The target is a methyltransferase domain-containing protein from Streptomyces, or possibly one domain of it: MDVGAGTGRDAAALARRGYQVVAAEPVRELREVAQRLHSSEDIRWAEDSLPELSRLEGAFELTLLSAVWMHLPPTARGQAMKRLAALLAPSGLLVVSLRRGAPPTDRVMSDVPAEEVVRDAQQAGLQLVRLVEEGADRLGRAEVWWQTVALRKGEA

The starting binder is a 66-residue minibinder: PRKLSNQEFFDLFLEMQRPDREAFERDIRTLGEVVDPDASPARVAQLANAIADKYGEPSFTAEDFR

Modelled complex:
Amino acid sequence: MDVGAGTGRDAAALARRGYQVVAAEPVRELREVAQRLHSSEDIRWAEDSLPELSRLEGAFELTLLSAVWMHLPPTARGQAMKRLAALLAPSGLLVVSLRRGAPPTDRVMSDVPAEEVVRDAQQAGLQLVRLVEEGADRLGRAEVWWQTVALRKGEA
Amino acid sequence: PRKLSNQEFFDLFLEMQRPDREAFERDIRTLGEVVDPDASPARVAQLANAIADKYGEPSFTAEDFR
């Protein structure tokens, strides 16, 4: 599942590798861009969003949140993580990428560190599998860098 | 088609997060074809910024779409 799939870049990459992809994107214009660019790919689109994901059912082996989490208000993060956990298969992997650094002043977004995501995930019964940091040039104070967090359900 | 292991998927996802200026520009041009002709500059900037976030590109302002 690709949550907040946008123009479908990641969903299309997964579909080309043989995954049956469900892509959740509430914004019509972004879905239309994706349809123009990736109409030949096996992607099922859903008009759905965090924190509810109420139109999706089942259990996903792979769930992706690429540059999505930092737009979620703090009050919705607990509900969102519980819902993501409920949709995750027992052997499934949840991967979250986070844009770090000072948010642009004209946008609704937060600088959410991976440690907060892991804490929310643990409260929903998930555990950290891997954490990677990229683009972390520490020469400036307000630089943009990325953290990627992989999570799965606790050990069986 | 072969499915990726969890390790292979994680590595693929990290690669998908790399900068890709050409793909970003393609998506922005395609957005320009999709938006309603009467969409406000602020709305267009909002949509373009959803794309920019995915690619790690700088944010737009409404002035960029006047």

The binder's first helix lies across target strands bearing Leu62, Leu64, Val95 and Thr148. Its second and third helices meet the target helix running from Arg28 to Leu37 and loops around Thr7 and Arg107. All structures and binding effects here are computed predictions, and none has been measured. Each step mutates the binder and is compared with the reference, the best design so far.

What happens with Leu12→Phe in the first helix and Leu47→Arg in the third? Predicted binding is about the same, so the starting design remains the reference. Phe12 keeps leucine's contact with target Arg17 and also reaches target Ala13 and Leu14. Arg47 turns a simple contact with target Glu29 into a salt bridge and touches target Val27. Extra contacts need not add up to a gain.

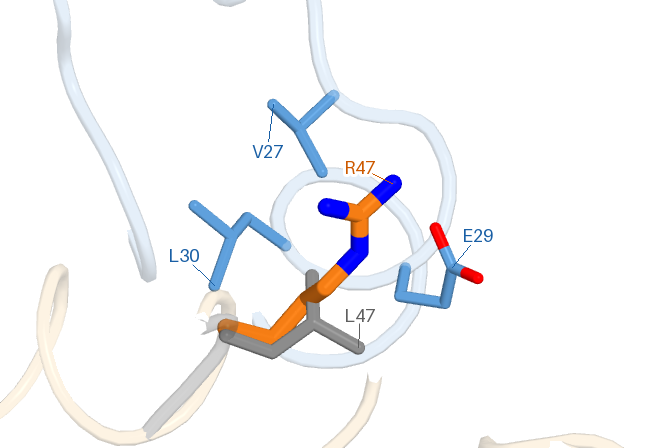
Leu47→Arg near target Val27, Glu29 and Leu30, with the old side chain gray, the new one orange and target residues blue. Throughout, dashed lines are the polar contacts of just the one model drawn; the text counts only contacts that most of the models share.

How about Pro1→Gln at the N-terminus with Arg26→Ile in the second helix? The pair is predicted to weaken binding and is dropped. Gln1 hydrogen-bonds to the backbone of target Gly18, where proline rested. Arg26 lay against target Leu37, which the shorter isoleucine only grazes, and binder Asp36 loses its salt bridge to target Arg28. Either mutation could be responsible.

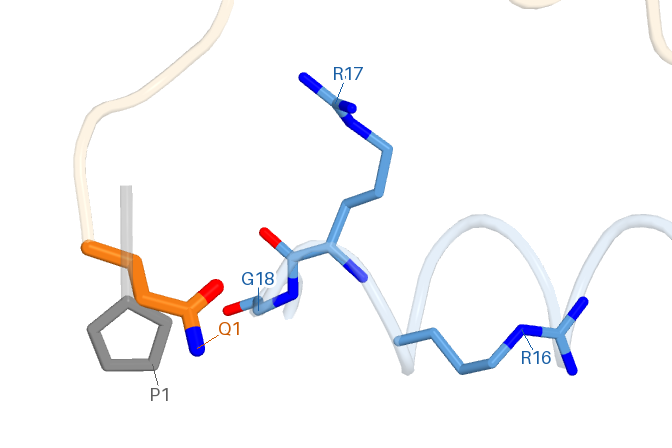
Pro1→Gln beside target Arg16, Arg17 and Gly18.

Suppose we bring in larger aromatics, Leu4→Phe in the opening loop and Phe13→Trp in the first helix? The design ranks about level, and the reference stays. Phe4 still meets target Tyr19, though without the backbone hydrogen bond. Phe13 spanned target Leu64, Ser66, Val95, Ser97 and Thr148, whereas tryptophan keeps only Thr148. The contacts do not explain why this costs so little.

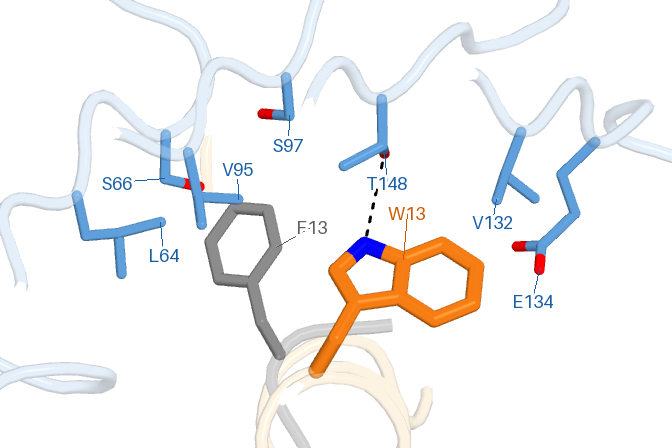
Phe13→Trp among target Leu64, Ser66, Val95, Ser97 and Thr148.

What do Phe9→Thr in the first helix and Val34→Ile in the second do? The modelled interaction hardly changes, and neither is kept. Phe9 touched target Leu14, Leu62 and Val95, while the small threonine touches Leu62 and Leu93. Ile34 holds on to target Glu32, Val33 and Arg36 but leaves Glu29. Unless the mutations offset each other, phenylalanine offers little special at position 9.

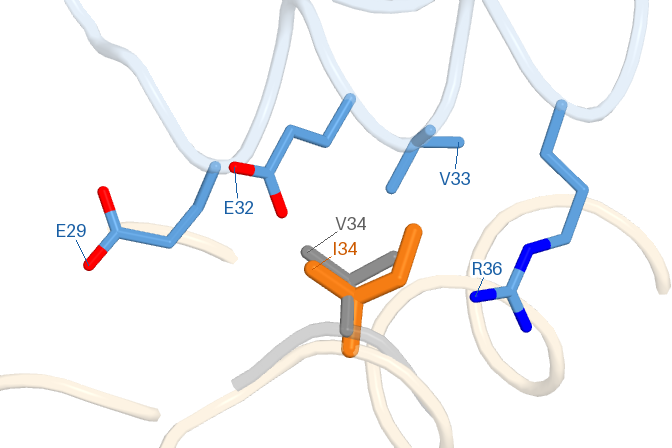
Val34→Ile against target Glu29, Glu32, Val33 and Arg36.

And Phe9→Tyr on its own? This is predicted to boost binding greatly, and it becomes the reference. The ring stays on target Leu62, trades target Leu14 and Val95 for Tyr19, and gains a hydrogen bond to target Glu61. Tyrosine plausibly suits a spot where nonpolar surface borders an acidic group, since it can serve both. Farther away, binder Asp53 picks up a salt bridge with target Arg99.

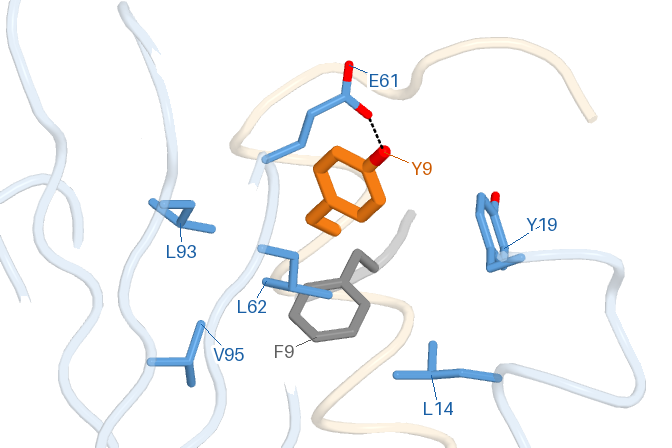
Phe9→Tyr with target Leu14, Tyr19, Glu61, Leu62 and Val95.

What follows from Lys54→Glu in the third helix and Thr61→Ile in the tail? The design ranks far lower and is discarded. Lys54 hydrogen-bonded to the backbone of target Gly4 and Ser66, while glutamate bonds instead along target Thr7, Gly8 and Arg9. Position 61 only skims target Asp106 with either residue. That makes the charge reversal the likelier cause, as glutamate cannot donate hydrogen bonds to backbone carbonyls the way lysine can.

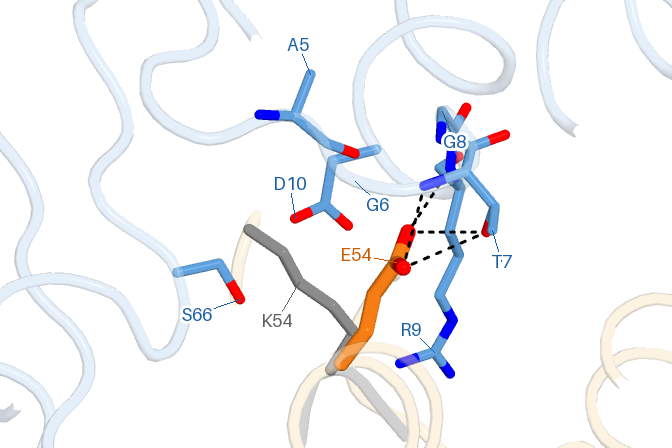
Lys54→Glu near target Thr7, Gly8, Arg9 and Ser66.

How does the third helix respond to Leu47→Phe and Ile51→Trp? Predicted binding weakens sharply, and the reference stands. Leu47 rested on target Glu29, and Ile51 fitted against target Thr7 and Leu30. The mutant cannot be placed reliably on the target, so its contacts are unknown. The rings may be too bulky together for a surface that suited aliphatic side chains.

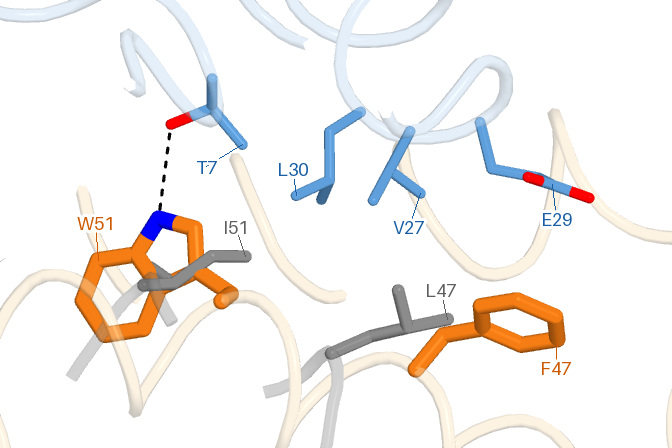
Ile51→Trp and Leu47→Phe with target Thr7, Val27, Glu29 and Leu30.

Now take Phe13→Leu with Glu33→Arg in the second helix: what is the effect? They are expected to hurt badly, so neither is retained. Of phenylalanine's broad footprint on the target's strands, leucine preserves only Val95. Meanwhile, Glu33's salt bridge to target Arg36 gives way to neighboring positive charges. Lost packing and repulsion are both credible causes, and this step cannot separate them.

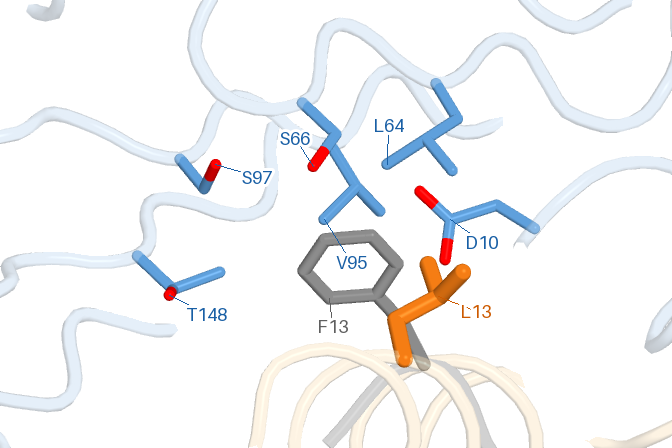
Phe13→Leu near target Leu64, Ser66, Val95, Ser97 and Thr148.

What if the hydroxyl-bearing ring moves along the helix, through Tyr9→Ile and Phe13→Tyr? The modelled interaction gets much weaker, and the pair is set aside. Ile9 touches target Leu62 and Leu93 but gives up target Tyr19 and the bond to Glu61. Tyr13 keeps most of phenylalanine's packing and adds hydrogen bonds to target Ser66 and Ser97. Losing Tyr9 could account for the fall, so tyrosine at position 13 cannot be judged separately.

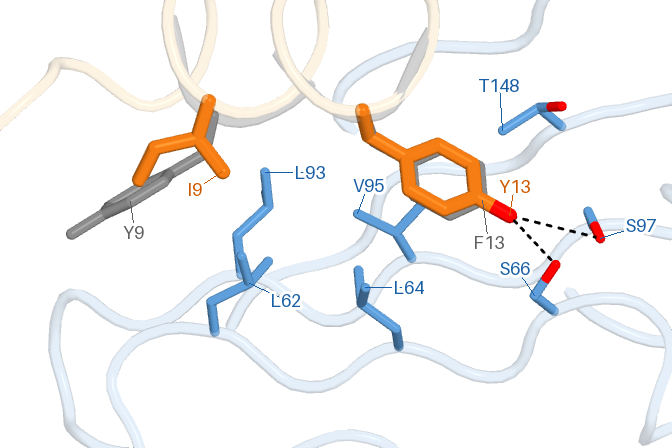
Phe13→Tyr and Tyr9→Ile with target Leu62, Ser66, Leu93 and Ser97.

What does Leu4→Glu do by itself? It is predicted to diminish binding greatly and is not adopted. In the current reference, Leu4 only brushes target Tyr19. Glutamate makes fuller contact there, but binder Pro1 comes away from target Gly18 and Tyr19, and the Asp53 salt bridge to target Arg99 disappears. A charge may unsettle this loop in a way that the nonpolar phenylalanine did not.

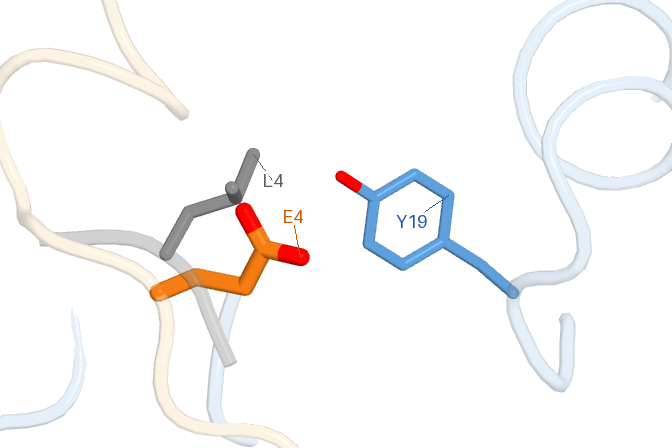
Leu4→Glu beside target Tyr19.

How does Gln17→Met fare at the end of the first helix? It ranks far lower, leaving the reference unchanged. In the reference, the glutamine hydrogen-bonds to target Arg9 and Asp10, while methionine instead leans on target Ser97. The side chains are similar in size, so the loss of the amide, which can both donate and accept hydrogen bonds, is the likely explanation.

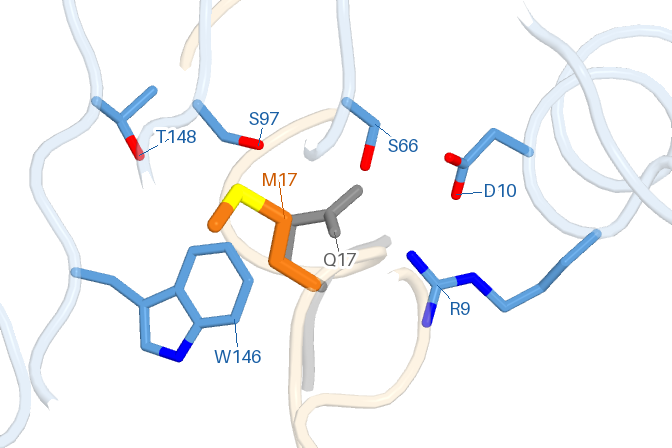
Gln17→Met near target Arg9, Asp10 and Ser97.

What comes of adding acids, Gln7→Asp in the first helix and Ser59→Asp in the tail? The pair is predicted to strengthen binding, and both join Tyr9 in the new reference. Gln7 merely touched target Arg130, whereas Asp7 forms a salt bridge with it. Ser59's hydrogen bond to target Arg107 becomes salt bridges to Arg107 and Arg99. Each acid faces positive charge, though their separate contributions are unknown.

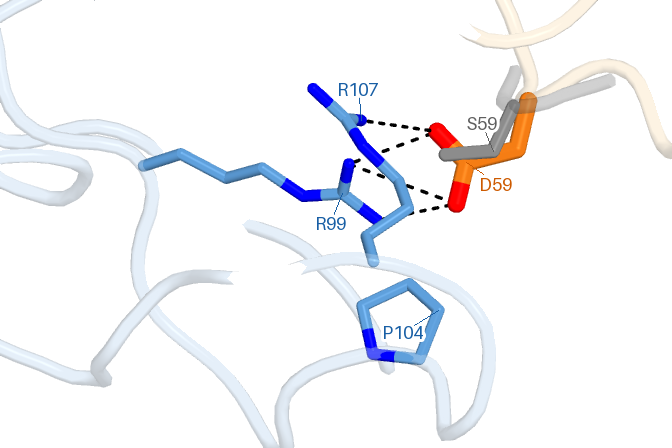
Ser59→Asp with target Arg99, Pro104 and Arg107.

What about Asn6→His in the first helix and Ala50→Val in the third? Predicted binding stays roughly where it was, and so does the reference. Histidine reproduces asparagine's hydrogen bond to the backbone of target Ser91 and its contacts with target Leu93 and Arg152. Val50 reaches target Leu30 more fully than alanine did, but binder Leu47 loses it. Tyr9's bond to target Glu61 also goes, so that bond may not be tyrosine's whole advantage.

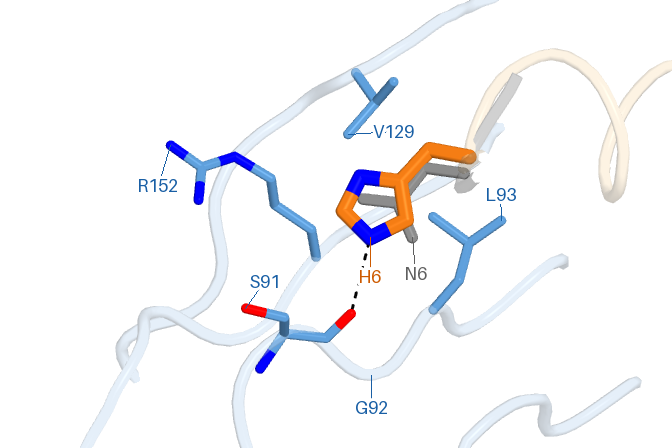
Asn6→His near target Ser91, Leu93 and Arg152.

Does Arg18→Lys, in the loop after the first helix, change anything? It ranks about the same and is not carried forward. Neither side chain makes lasting contact with the target, and the positive charge is preserved, so there is probably little for the interface to register.

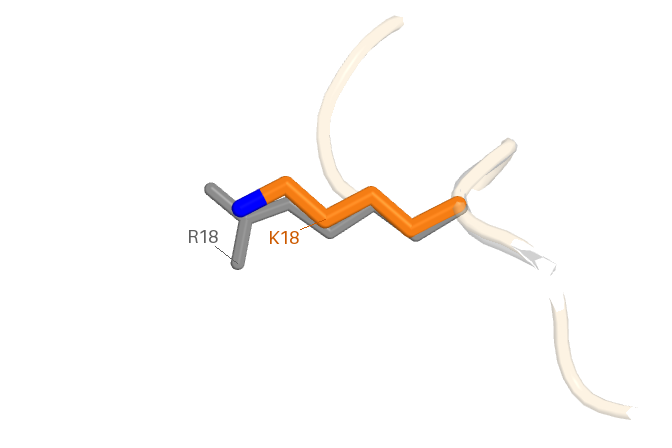
Arg18→Lys, with no target residue close enough to draw.

What happens with Phe13→Asn alone? A large drop in binding is predicted, so phenylalanine stays. Asparagine still touches target Leu64 and Val95 but loses Ser66, Ser97 and Thr148. Nearby, binder Leu14 leaves target Val132 and Thr148, and Tyr9 leaves target Tyr19. Given that tryptophan was tolerated in an earlier pair, this patch seems to need a large, mostly nonpolar side chain.

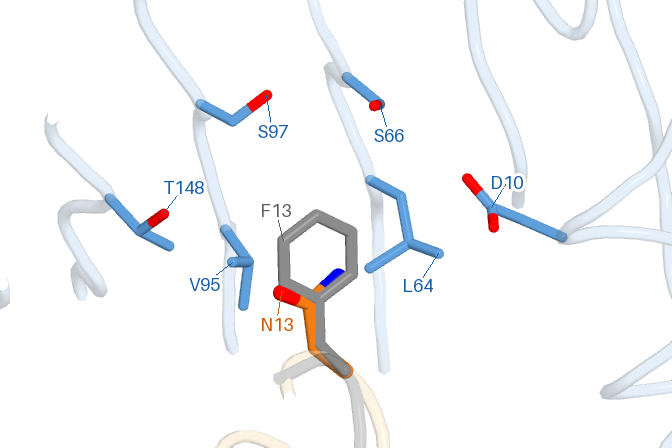
Phe13→Asn among target Leu64, Ser66, Val95, Ser97 and Thr148.

How do the neighbors Asn6→Tyr and Asp7→Gln behave together? They are expected to hurt, and both are dropped. Tyr6 keeps target Leu93 and Arg152 and adds Val129, but lacks the hydrogen bond to the target's Ser91 backbone that asparagine and histidine made. Gln7 gives up the salt bridge and has no stable hold on the target. Either missing polar contact could explain the result.

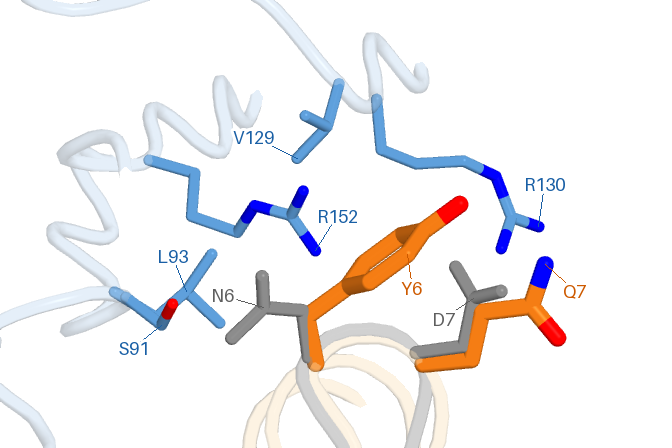
Asn6→Tyr and Asp7→Gln with target Ser91, Leu93, Val129, Arg130 and Arg152.

And if Asp7→Gln is paired with Pro1→Met? The modelled interaction gets far weaker, and the reference holds. Methionine touches target Gly18 and Tyr19 just as proline did, while Gln7 only grazes target Arg130. Both designs that undo Asp7 rank lower, consistent with a useful salt bridge. The contacts do not explain why this loss is the larger, though proline's rigidity may matter.

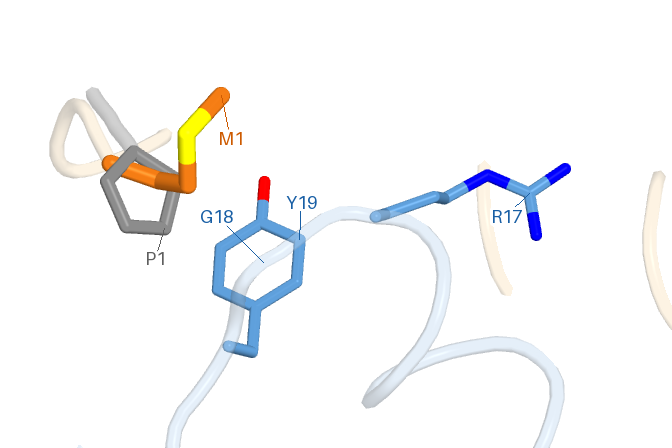
Pro1→Met beside target Arg17, Gly18 and Tyr19.

What is the effect of Asp11→Thr and Leu12→Gly in the middle of the first helix? They are predicted to weaken binding severely and are left behind. Threonine loses Asp11's salt bridge to target Arg130. Gly12 makes a backbone hydrogen bond to target Arg17 but has no side chain to replace leucine's packing, and binder Pro1 and Lys3 lose their target contacts. Glycine also tends to destabilize helices, so several causes are possible.

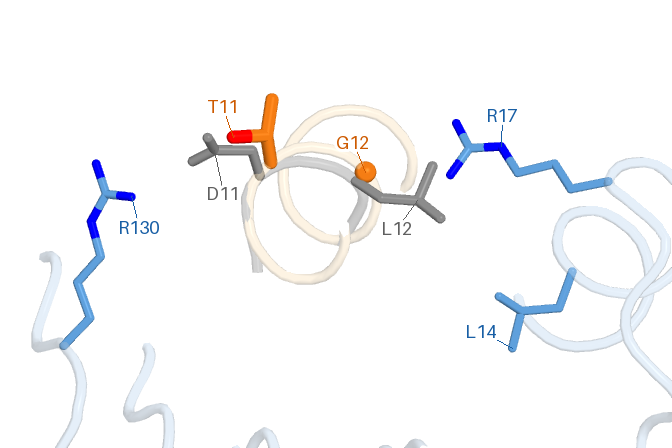
Leu12→Gly and Asp11→Thr with target Leu14, Arg17 and Arg130.

What does Arg26→Tyr do in the second helix? It ranks far lower, and arginine stays. Both side chains lie against target Leu37, so the local contact does not explain the drop. Elsewhere, binder Asn6 and Gln17 lose hydrogen bonds to target Ser91 and Arg9, and binder Leu47 leaves target Leu30. This may reflect a small shift of the whole binder.

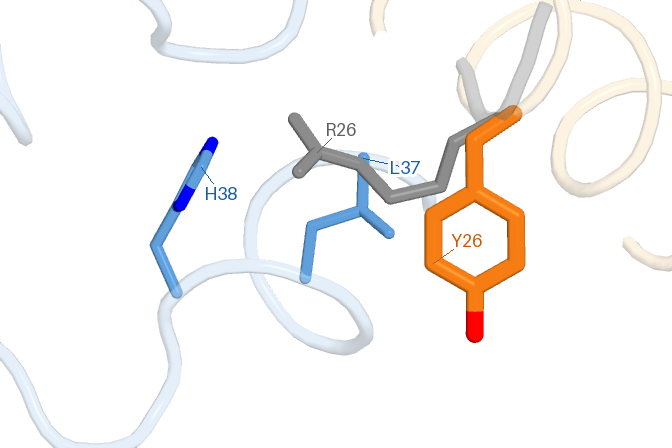
Arg26→Tyr near target Leu37 and His38.

The best design overall carries Phe9→Tyr, Gln7→Asp and Ser59→Asp. It ranks far higher than the start, and its interface is predicted with confidence. Its sequence is: PRKLSNDEYFDLFLEMQRPDREAFERDIRTLGEVVDPDASPARVAQLANAIADKYGEPDFTAEDFR

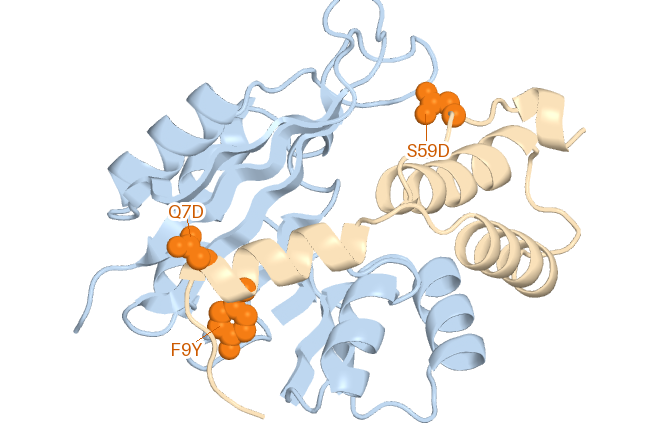
The final complex, with the target pale blue, the binder pale orange and the side chains that differ from the start as orange spheres.

So what does this target want from a binder? The predictions favor a first helix that lays large nonpolar side chains, Phe10, Phe13 and Leu14, over the target's strands, although only position 13 of these was varied. They favor tyrosine at position 9, between target Tyr19, Glu61 and Leu62, and a hydrogen-bonding glutamine at 17, facing target Arg9 and Asp10. Single mutations also support keeping Arg26 and an uncharged, nonpolar residue at 4.

With less certainty, because the evidence comes from pairs, the predictions favor acids opposite the target's arginines: Asp7 and Asp11 at Arg130, Glu33 at Arg36, and Asp59 at Arg99 and Arg107. Paired steps likewise point to Lys54 against the target's backbone, asparagine or histidine at 6, and proline at 1. The changes to avoid, on these predictions, are a small polar residue at 13, methionine at 17, glutamate at 4 or 54, tyrosine at 26, bulky rings at both 47 and 51, glycine within the first helix, and positive charge facing a target arginine.